# Shaping a minibinder against a heptose adenylyltransferase

A proline sits among glutamates and aspartates in a loop of our target, D-glycero-beta-D-manno-heptose 1-phosphate adenylyltransferase. Its ring offers a small nonpolar surface in a highly charged neighbourhood.

Target sequence: MKYKKLLSLNDLNQVTRTLKLKSSSNKIVFTNGCFDIIHAGHVQYLEDAKQLGDILIVAVNSDESIQRIKGTSRPIICQEHRISVLNALNMIDYLIMFDTDTPIPIIESIQPDIHVKGGDYTEDELPESTIIREYGGSIKILPLVPDLSTSKIIEKIIKISQ

Starting sequence of the 87-residue binder: MESIEEIAKRGLKLLVEARKKGERYSEENRAKYEKIARELIEAGKRELGEDSPIVVEEEKALRTDKKGAEIVFRFFLAYVIQANSDI

Predicted complex (target, then binder):
């Protein structure tokens, strides 16, 4: 495998079970996203997520899943290149790619201790909250860096080229 | 015509209100979920296309599952959240 941190679901399940056997107090933190045109706001978000526990797992949307969710003009950066950048970030312990429309199948399989979401949602507003509470996990909502987004980067590039 | 996002936000109010009452699925809320689910399917057809795998699977769930309206609504709510996420 080209990327050291990128695992299949089966391998990720085995790694997480082994970590829990070595120390039941290990906190597995999970978040998901597209990470299209990675920027400083993404880095801050991932660092904040890592600080909540011991192991940070990041699930990354495939190109096809992004196209279904954001439209055919996205992603700007293909999945191999998005993974390459994420694999280099020291706060990320493991990566997994998913083609499904939501990360719920991965969450059900891995059962992370802490699921991290970015934005101004409440826990009760998230569709995944029921599943996470059922296995005894928790949800943490992190604020995003103001005025820093992939959309604003794209807008600025378009403006400059005019 | 309302977008998928606008319809999902109306449904979110129903979900939050039901959770405050401790009701997961009441007869009163069932009719409201069914209406919202139908509106979401129609908006999905307009925005994603009638042959979209998403639209086909969610319309099937609405017709065949006794909790189909709730399934469809929760799916499109997750969809909107991911589509609007900067992450």
């Amino acid at each position: 495998m080209k990327y050291k941190k990128l695992l299949s679901l089966n391998d990720l399940n085995q790694v997480t079970r082994t970590l829990k056997l070595k120390s039941s107090s290990n906190k597995i933190v999970f978040t998901n996203g597209c990470f299209d045109i990675i920027h400083a706001g993404h880095v801050q978000y991932l660092e904040d997520a890592k600080q909540l526990g011991d192991i940070l797992i990041v699930a990354v949307n495939s190109d096809e899943s992004i196209q279904r969710i954001k439209g055919t003009s996205r992603p700007i950066i293909c999945q191999e290149h998005r993974i390459s950048v994420l694999n280099a970030l020291n706060m990320i312990d493991y990566l997994i790619m998913f083609d499904t429309d939501t990360p719920i199948p991965i969450i059900e399989s891995i059962q992370p201790d802490i699921h991290v979401k970015g934005g101004d949602y409440t826990e009760d507003e998230l569709p995944e909250s029921t599943i996470i509470r059922e296995y005894g996990g928790s949800i943490k909502i992190l604020p995003l860096v103001p005025d820093l987004s992939t959309s604003k980067i794209i807008e600025k590039i378009i403006k400059i080229s005019q | 015509m309302e977008s998928i996002e606008e319809i999902a936000k109306r449904g979110l109010k129903l979900l939050v209100e039901a959770r405050k009452k401790g009701e997961r699925y009441s007869e009163e809320n069932r009719a409201k979920y069914e209406k919202i689910a139908r509106e979401l399917i129609e908006a999905g057809k307009r925005e994603l296309g009638e042959d979209s795998p998403i639209v086909v699977e969610e319309e099937k769930a609405l017709r065949t599952d006794k909790k189909g309206a709730e399934i469809v609504f929760r799916f499109f709510l997750a969809y909107v959240i991911q589509a609007n996420s900067d992450i």

All structures here are computer models, and every effect on binding is predicted from them, not measured. Each mutant carries one substitution in the binder and is compared with the parent sequence, meaning the best design so far.

## The binder's C-terminal end

Q: What is Q82Y, in helix 4, likely to do to binding?

A: Likely diminish it. Neither the starting binder nor this mutant settles into a reliable position on the target, so the comparison is uncertain and no contact explains it. Gln82 stays.

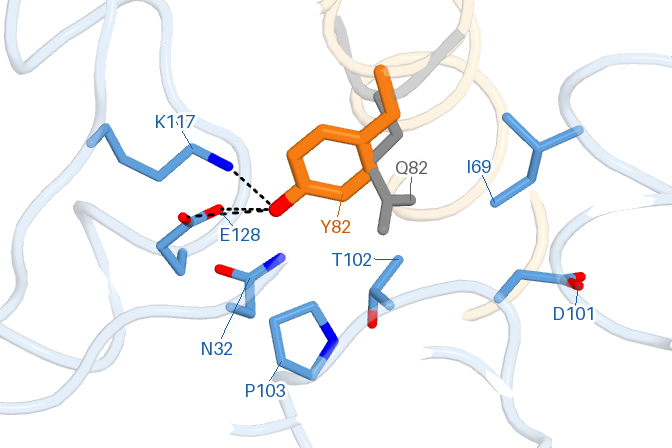
Q82Y, with the old side chain gray, the new one orange and target residues, including Ile69, Asp101 and Pro103, blue. The close-ups each come from a single predicted structure, whose polar contacts are dashed; a bond that most other predictions lack is treated as absent in the text.

Q: Is complex formation favoured or disfavoured by S85A, in the tail after helix 4?

A: Disfavoured, in the prediction. The substitution removes a hydroxyl, but with the binder's placement still doubtful, we cannot say what that group does. Ser85 stays.

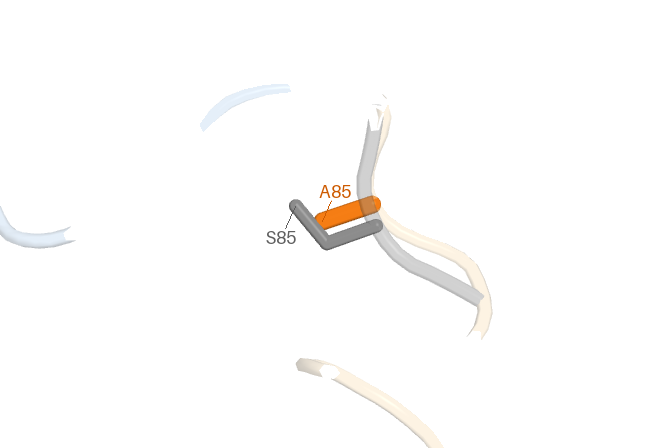
S85A, with no target residue near enough to be drawn.

Q: Does I87W, at the very tip of the tail, show enhanced affinity over the parent sequence?

A: No, predicted affinity is diminished. A large indole offers more nonpolar surface than isoleucine, yet no trustworthy complex emerges with either. We keep Ile87.

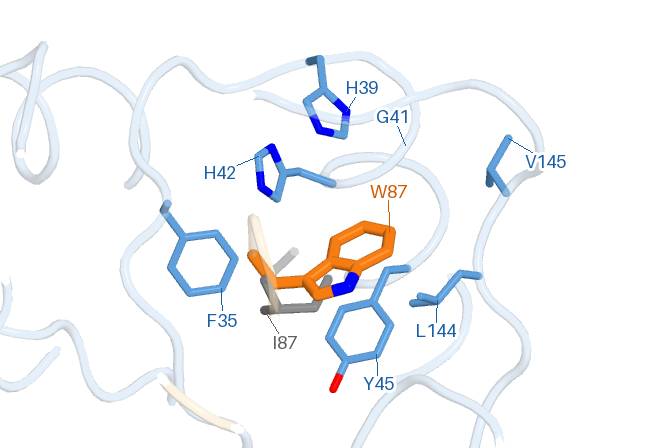
I87W near the target's Phe35, His42, Tyr45 and Leu144.

Q: With I87F, does the binder become less sticky toward the target?

A: Yes, less sticky, as computed. The smaller ring also leaves the docking unresolved, so neither aromatic mutant tells us much about this position. The starting sequence remains the parent.

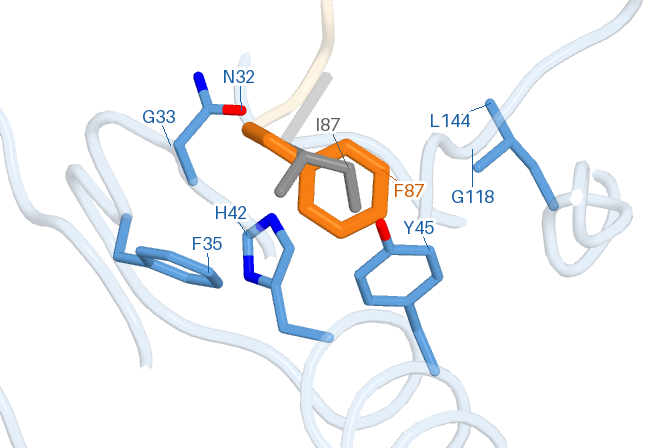
I87F near the target's Phe35, Tyr45 and Leu144.

## The face of helix 4

Q: Imagine a binder that differs from the parent sequence only by I81Q, in helix 4. How would its affinity compare?

A: Much higher, by prediction, and the binder now has a well-defined position. Gln81 hydrogen-bonds to the target's Lys117 and lies against that lysine, Tyr121 and the loop proline, Pro127. Glutamine has methylenes for packing and an amide that can accept a hydrogen bond, which isoleucine cannot. That combination plausibly fixes the helix in place. I81Q is carried forward.

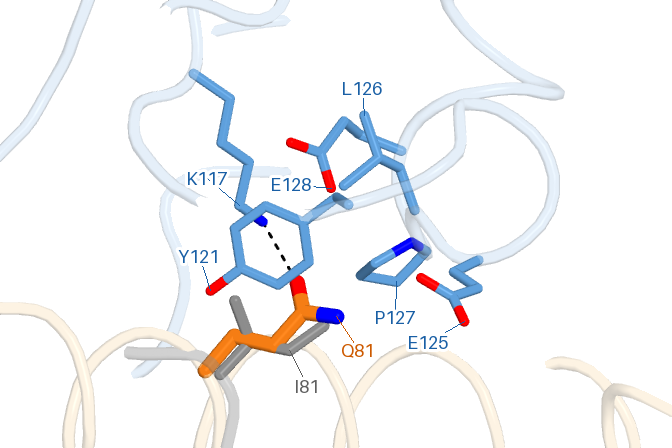
I81Q among the target's Lys117, Tyr121 and Pro127.

Q: Will the target be bound less tightly after Y79F, also in helix 4?

A: No, far more tightly in the model. Tyr79 hydrogen-bonds to the backbone of the target's Arg68 and rests on Ile69 and Asp101. Phe79 gives up the bond, keeps that packing and adds contact with Arg68 itself. Perhaps the ring seats better without a hydroxyl to accommodate. Y79F joins the parent sequence.

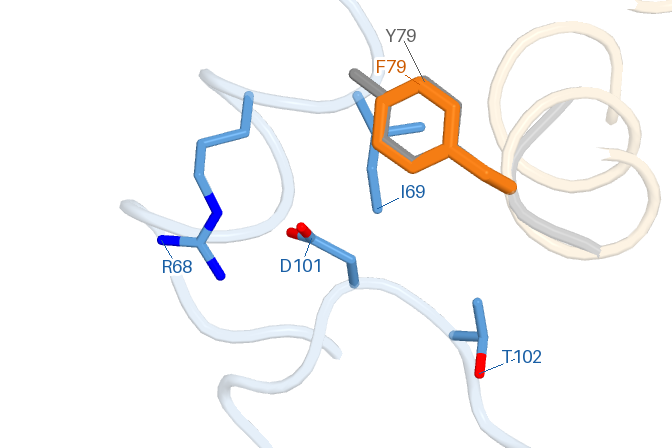
Y79F beside the target's Arg68, Ile69 and Asp101.

## Helix 1, helix 4 and the tail

Q: What is A8V, in helix 1, likely to do to binding?

A: Likely diminish it greatly. Ala8 has no consistent contact with the target, yet with valine the complex becomes uncertain. Interface contacts do not explain this; the branched side chain may crowd the binder's own helices. Ala8 stays.

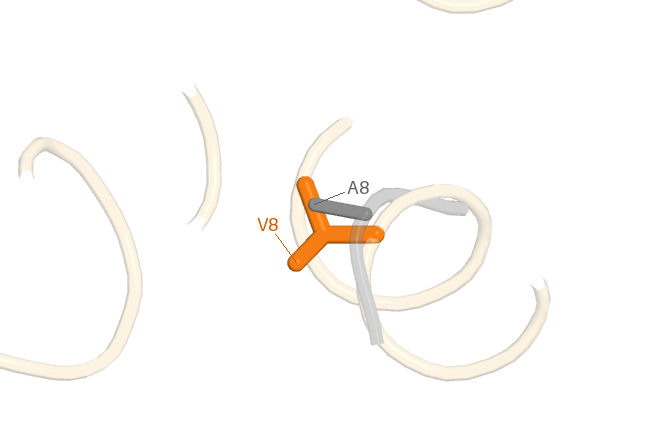
A8V overlaid on the parent's pose, with no target residue near enough to be drawn.

Q: Is complex formation favoured or disfavoured by I87K, at the tip of the tail?

A: Strongly disfavoured, by prediction. In the parent sequence, Ile87 nestles against the target's Phe35, Tyr45 and Leu144, while its backbone hydrogen-bonds to the backbones of Cys34 and Phe35. With lysine, no dependable binding arrangement remains. A charged group probably suits this greasy patch poorly, and we keep isoleucine.

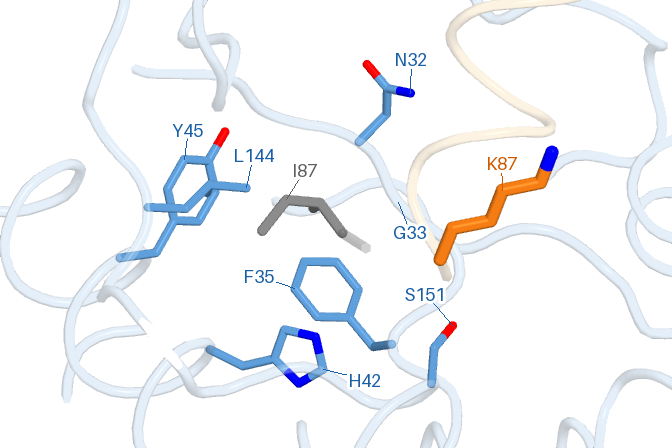
I87K overlaid on the parent's pose, near the target's Phe35, Tyr45 and Leu144.

Q: Does Q81A, in helix 4, show enhanced affinity over the parent sequence?

A: No, expected affinity is sharply diminished. A methyl group cannot replace the hydrogen bond from Gln81 to the target's Lys117, and it offers little to Tyr121 and Pro127. The binder's position becomes unreliable again, as it is with isoleucine here. Gln81 stays.

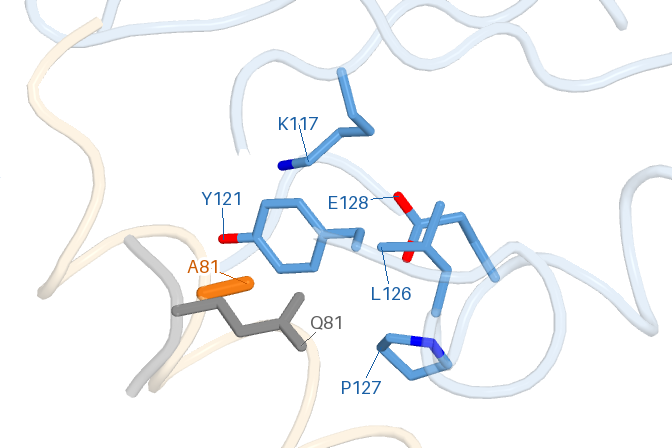
Q81A near the target's Lys117, Tyr121 and Pro127.

Q: With L12A, in helix 1, does the binder become less sticky?

A: Yes, much less sticky in the model. Leu12 only grazes the target's Glu125 and Pro127, and Ala12 actually packs against Glu125. The larger changes lie elsewhere. The binder's Lys20 loses its salt bridge to the target's Asp124, Phe79 leaves Arg68 and Asp101, and the binder's Arg19 approaches the like-charged Arg133. Gln81 gains a hydrogen bond to the target's Glu125 backbone, without rescuing the mutant. Leucine seems to support the whole arrangement, and it stays.

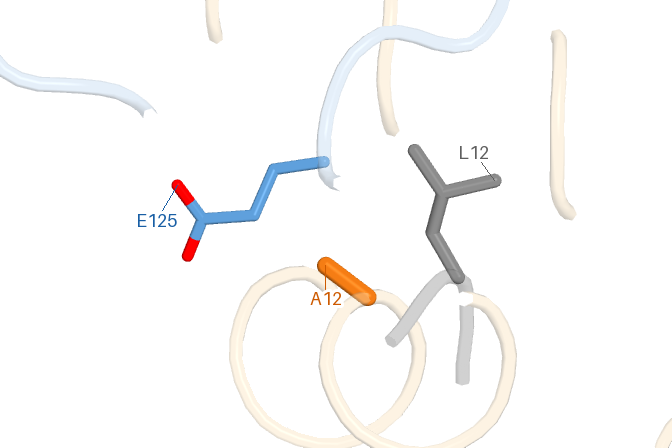
L12A beside the target's Glu125, with the parent overlaid on the mutant's pose.

Q: Imagine changing only helix 4, by F75L. How would affinity compare?

A: Much lower, as computed. Phe75 spans the target's Thr102, Ile104 and Pro105, whereas leucine reaches only Ile104. Next door, the binder's Arg74 loses its hydrogen bonds to the target's Thr130 and the backbones of Leu126 and Pro127. New contacts, from Arg74 to Ile131, Leu12 to Pro127 and Gln81 to the Glu125 backbone, do not compensate. A broad ring apparently covers this patch better, so Phe75 stays.

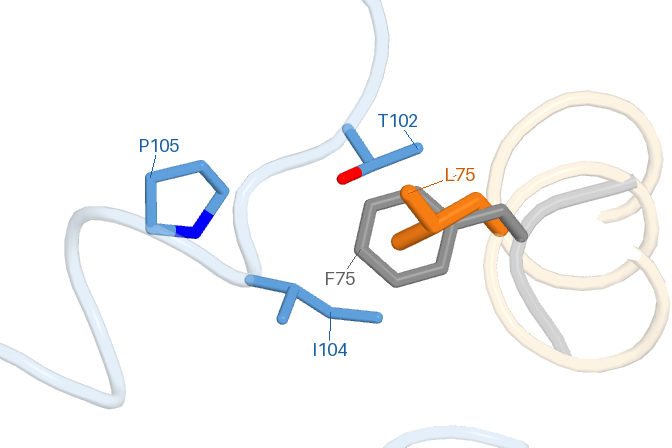
F75L against the target's Thr102, Ile104 and Pro105.

Q: Will the target be bound less tightly after Q81M, in helix 4?

A: Yes, far less tightly, by prediction. Methionine is about as long as glutamine and still lies on the target's Tyr121 and Pro127, but the hydrogen bond to Lys117 is gone. The binder's Gln82 also loses its bond to Asn61 and its contact with Pro103, and Phe79 leaves Asp101. Taken with isoleucine and alanine, this suggests that packing alone is insufficient here. We keep the amide.

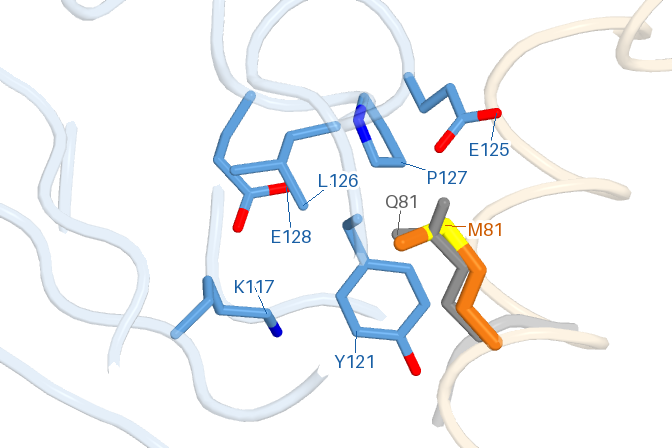
Q81M among the target's Lys117, Tyr121 and Pro127.

Q: What is S85Q, in the tail, likely to do to binding?

A: Likely diminish it. Like serine, Gln85 bonds through its backbone to the target's Lys70, and it adds a hydrogen bond to the Gly118 backbone and packing on Tyr121. However, the binder's Asp86 loses its bonds to His39 and His42, and Arg74 loses its bond to the Leu126 backbone. The longer side chain may win its contacts by pulling the tail out of position. Ser85 stays.

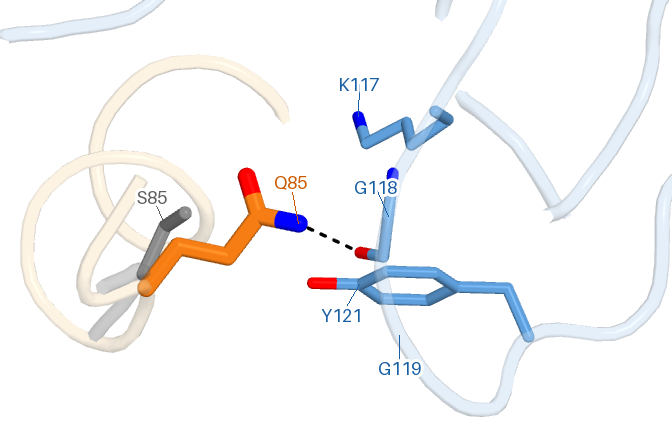
S85Q near the target's Gly118 and Tyr121.

## The middle of helix 4

Q: Is complex formation favoured or disfavoured by F75Y?

A: Favoured, in the prediction. Tyr75 covers the same target residues as phenylalanine: Thr102, Ile104 and Pro105. Its hydroxyl makes no identified hydrogen bond, and the binder's Arg74 even loses its bond to the Leu126 backbone, so the contacts do not explain the gain. F75Y enters the parent sequence.

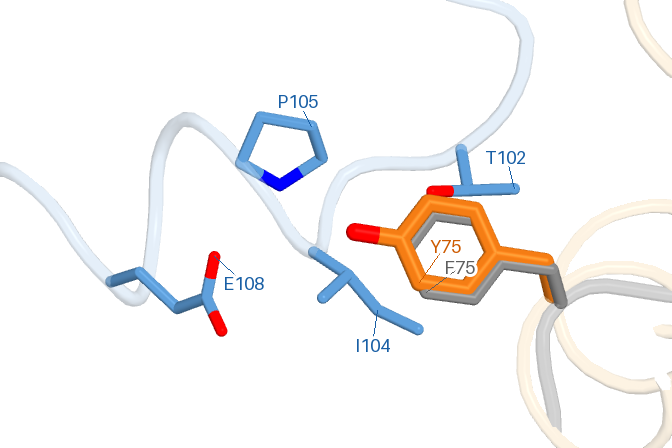
F75Y beside the target's Thr102, Ile104, Pro105 and Glu108.

Q: Does R74K show enhanced affinity over the parent sequence?

A: No, modelled affinity is diminished. Arg74 lies on the target's Pro127 and hydrogen-bonds to its backbone and to Thr130. Lysine keeps the charge and the packing but loses the bonds. The binder's Gln81 also slips off Pro127 and bonds to the Glu125 backbone, while Leu12 gains contact with Pro127. Arginine's broad guanidinium probably bridges acceptors that a single amine cannot. Arg74 stays.

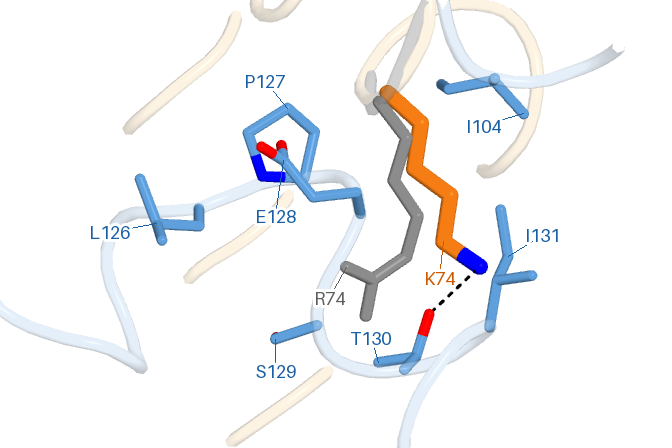
R74K near the target's Leu126, Pro127 and Thr130.

Q: With F79Y, does the binder become less sticky?

A: Yes, it is expected to be less sticky. Tyrosine restores the hydrogen bond to the backbone of the target's Arg68 and keeps Ile69 and Asp101, but gives up packing on Arg68. With Tyr75 now present, the earlier preference holds: an extra hydrogen bond need not be a net gain. Phe79 stays.

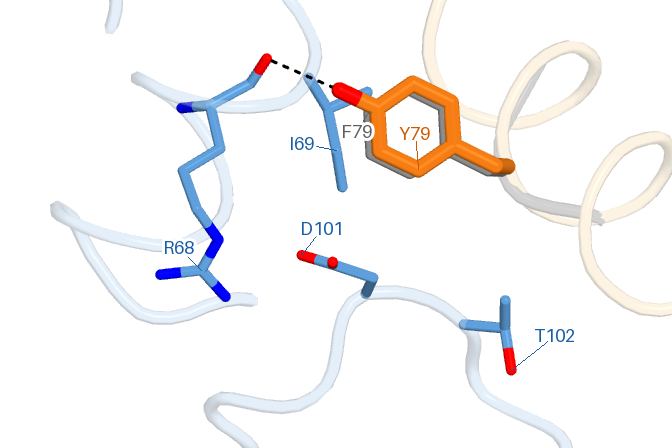
F79Y beside the target's Arg68, Ile69 and Asp101.

Q: Imagine a binder altered only by L77M. How would its affinity compare?

A: Much lower, by prediction. Either side chain touches the target's Pro127, so the local contact does not explain the drop. Farther away, the binder's Lys20 loses its salt bridge to the target's Asp124. Flexible methionine may brace the binder's helices less well than branched leucine. Leu77 stays.

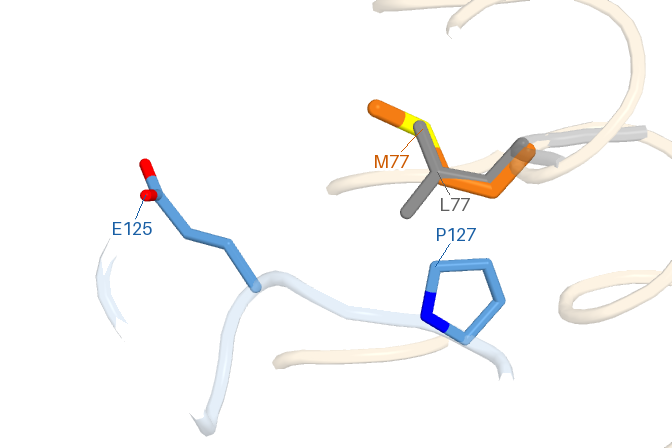
L77M near the target's Glu125 and Pro127.

Q: Will the target be bound less tightly after F79M?

A: Yes, less tightly in the model. Phe79 packs against the target's Arg68, Ile69 and Asp101, while methionine merely brushes Ile69, Asp101 and Thr102. The binder's Gln81 again picks up the Glu125 backbone, to no net benefit. A slender chain seems to fill this spot less well than a flat ring, and Phe79 stays.

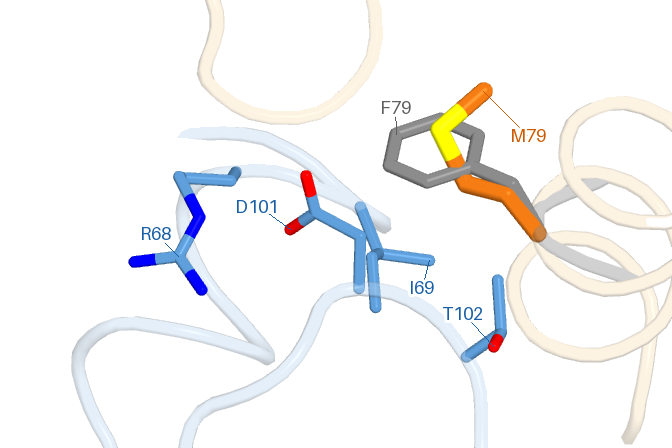
F79M near the target's Arg68, Ile69, Asp101 and Thr102.

## The whole interface

The best design carries I81Q, Y79F and F75Y. It is predicted to bind far better than the starting sequence, through a confidently modelled interface.

Final sequence: MESIEEIAKRGLKLLVEARKKGERYSEENRAKYEKIARELIEAGKRELGEDSPIVVEEEKALRTDKKGAEIVFRYFLAFVQQANSDI

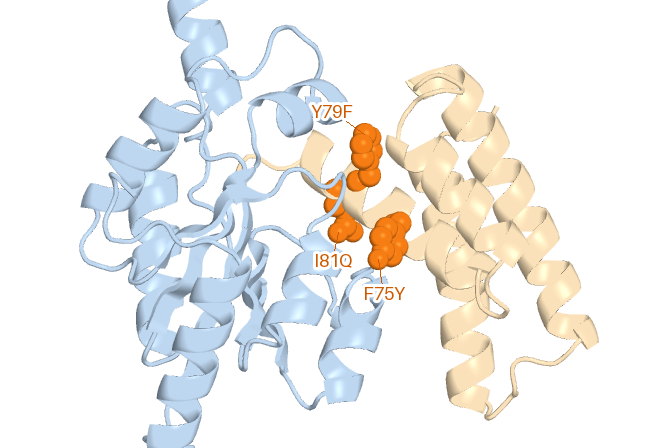
The final complex, with the target pale blue, the binder pale orange and the substituted side chains as orange spheres.

The predictions favor a binder whose helix 4 carries the interface. Position 81 wants glutamine, bonding to the target's Lys117 while resting on Tyr121 and Pro127. Position 79 prefers phenylalanine against Arg68, Ile69 and Asp101, and position 75 an aromatic ring, best tyrosine, across Thr102, Ile104 and Pro105. The binder's Arg74 and Leu77 also meet Pro127, with the arginine bonding to its backbone and to Thr130. The binder's Gln82 bonds to the target's Asn61, Lys70 and Asp101.

In the tail, the models favor a small Ser85, Asp86 left in reach of the target's His39 and His42, and nonpolar Ile87 against Phe35, Tyr45 and Leu144. In helix 1 they favor keeping Ala8 and Leu12, along with the salt bridge from Lys20 to the target's Asp124.

They disfavor nonpolar replacements at 81, loss of the ring at 75 or 79, a hydroxyl at 79, lysine at 74 or 87, and methionine at 77. They also warn against gaining a local contact at the expense of the rest of the interface.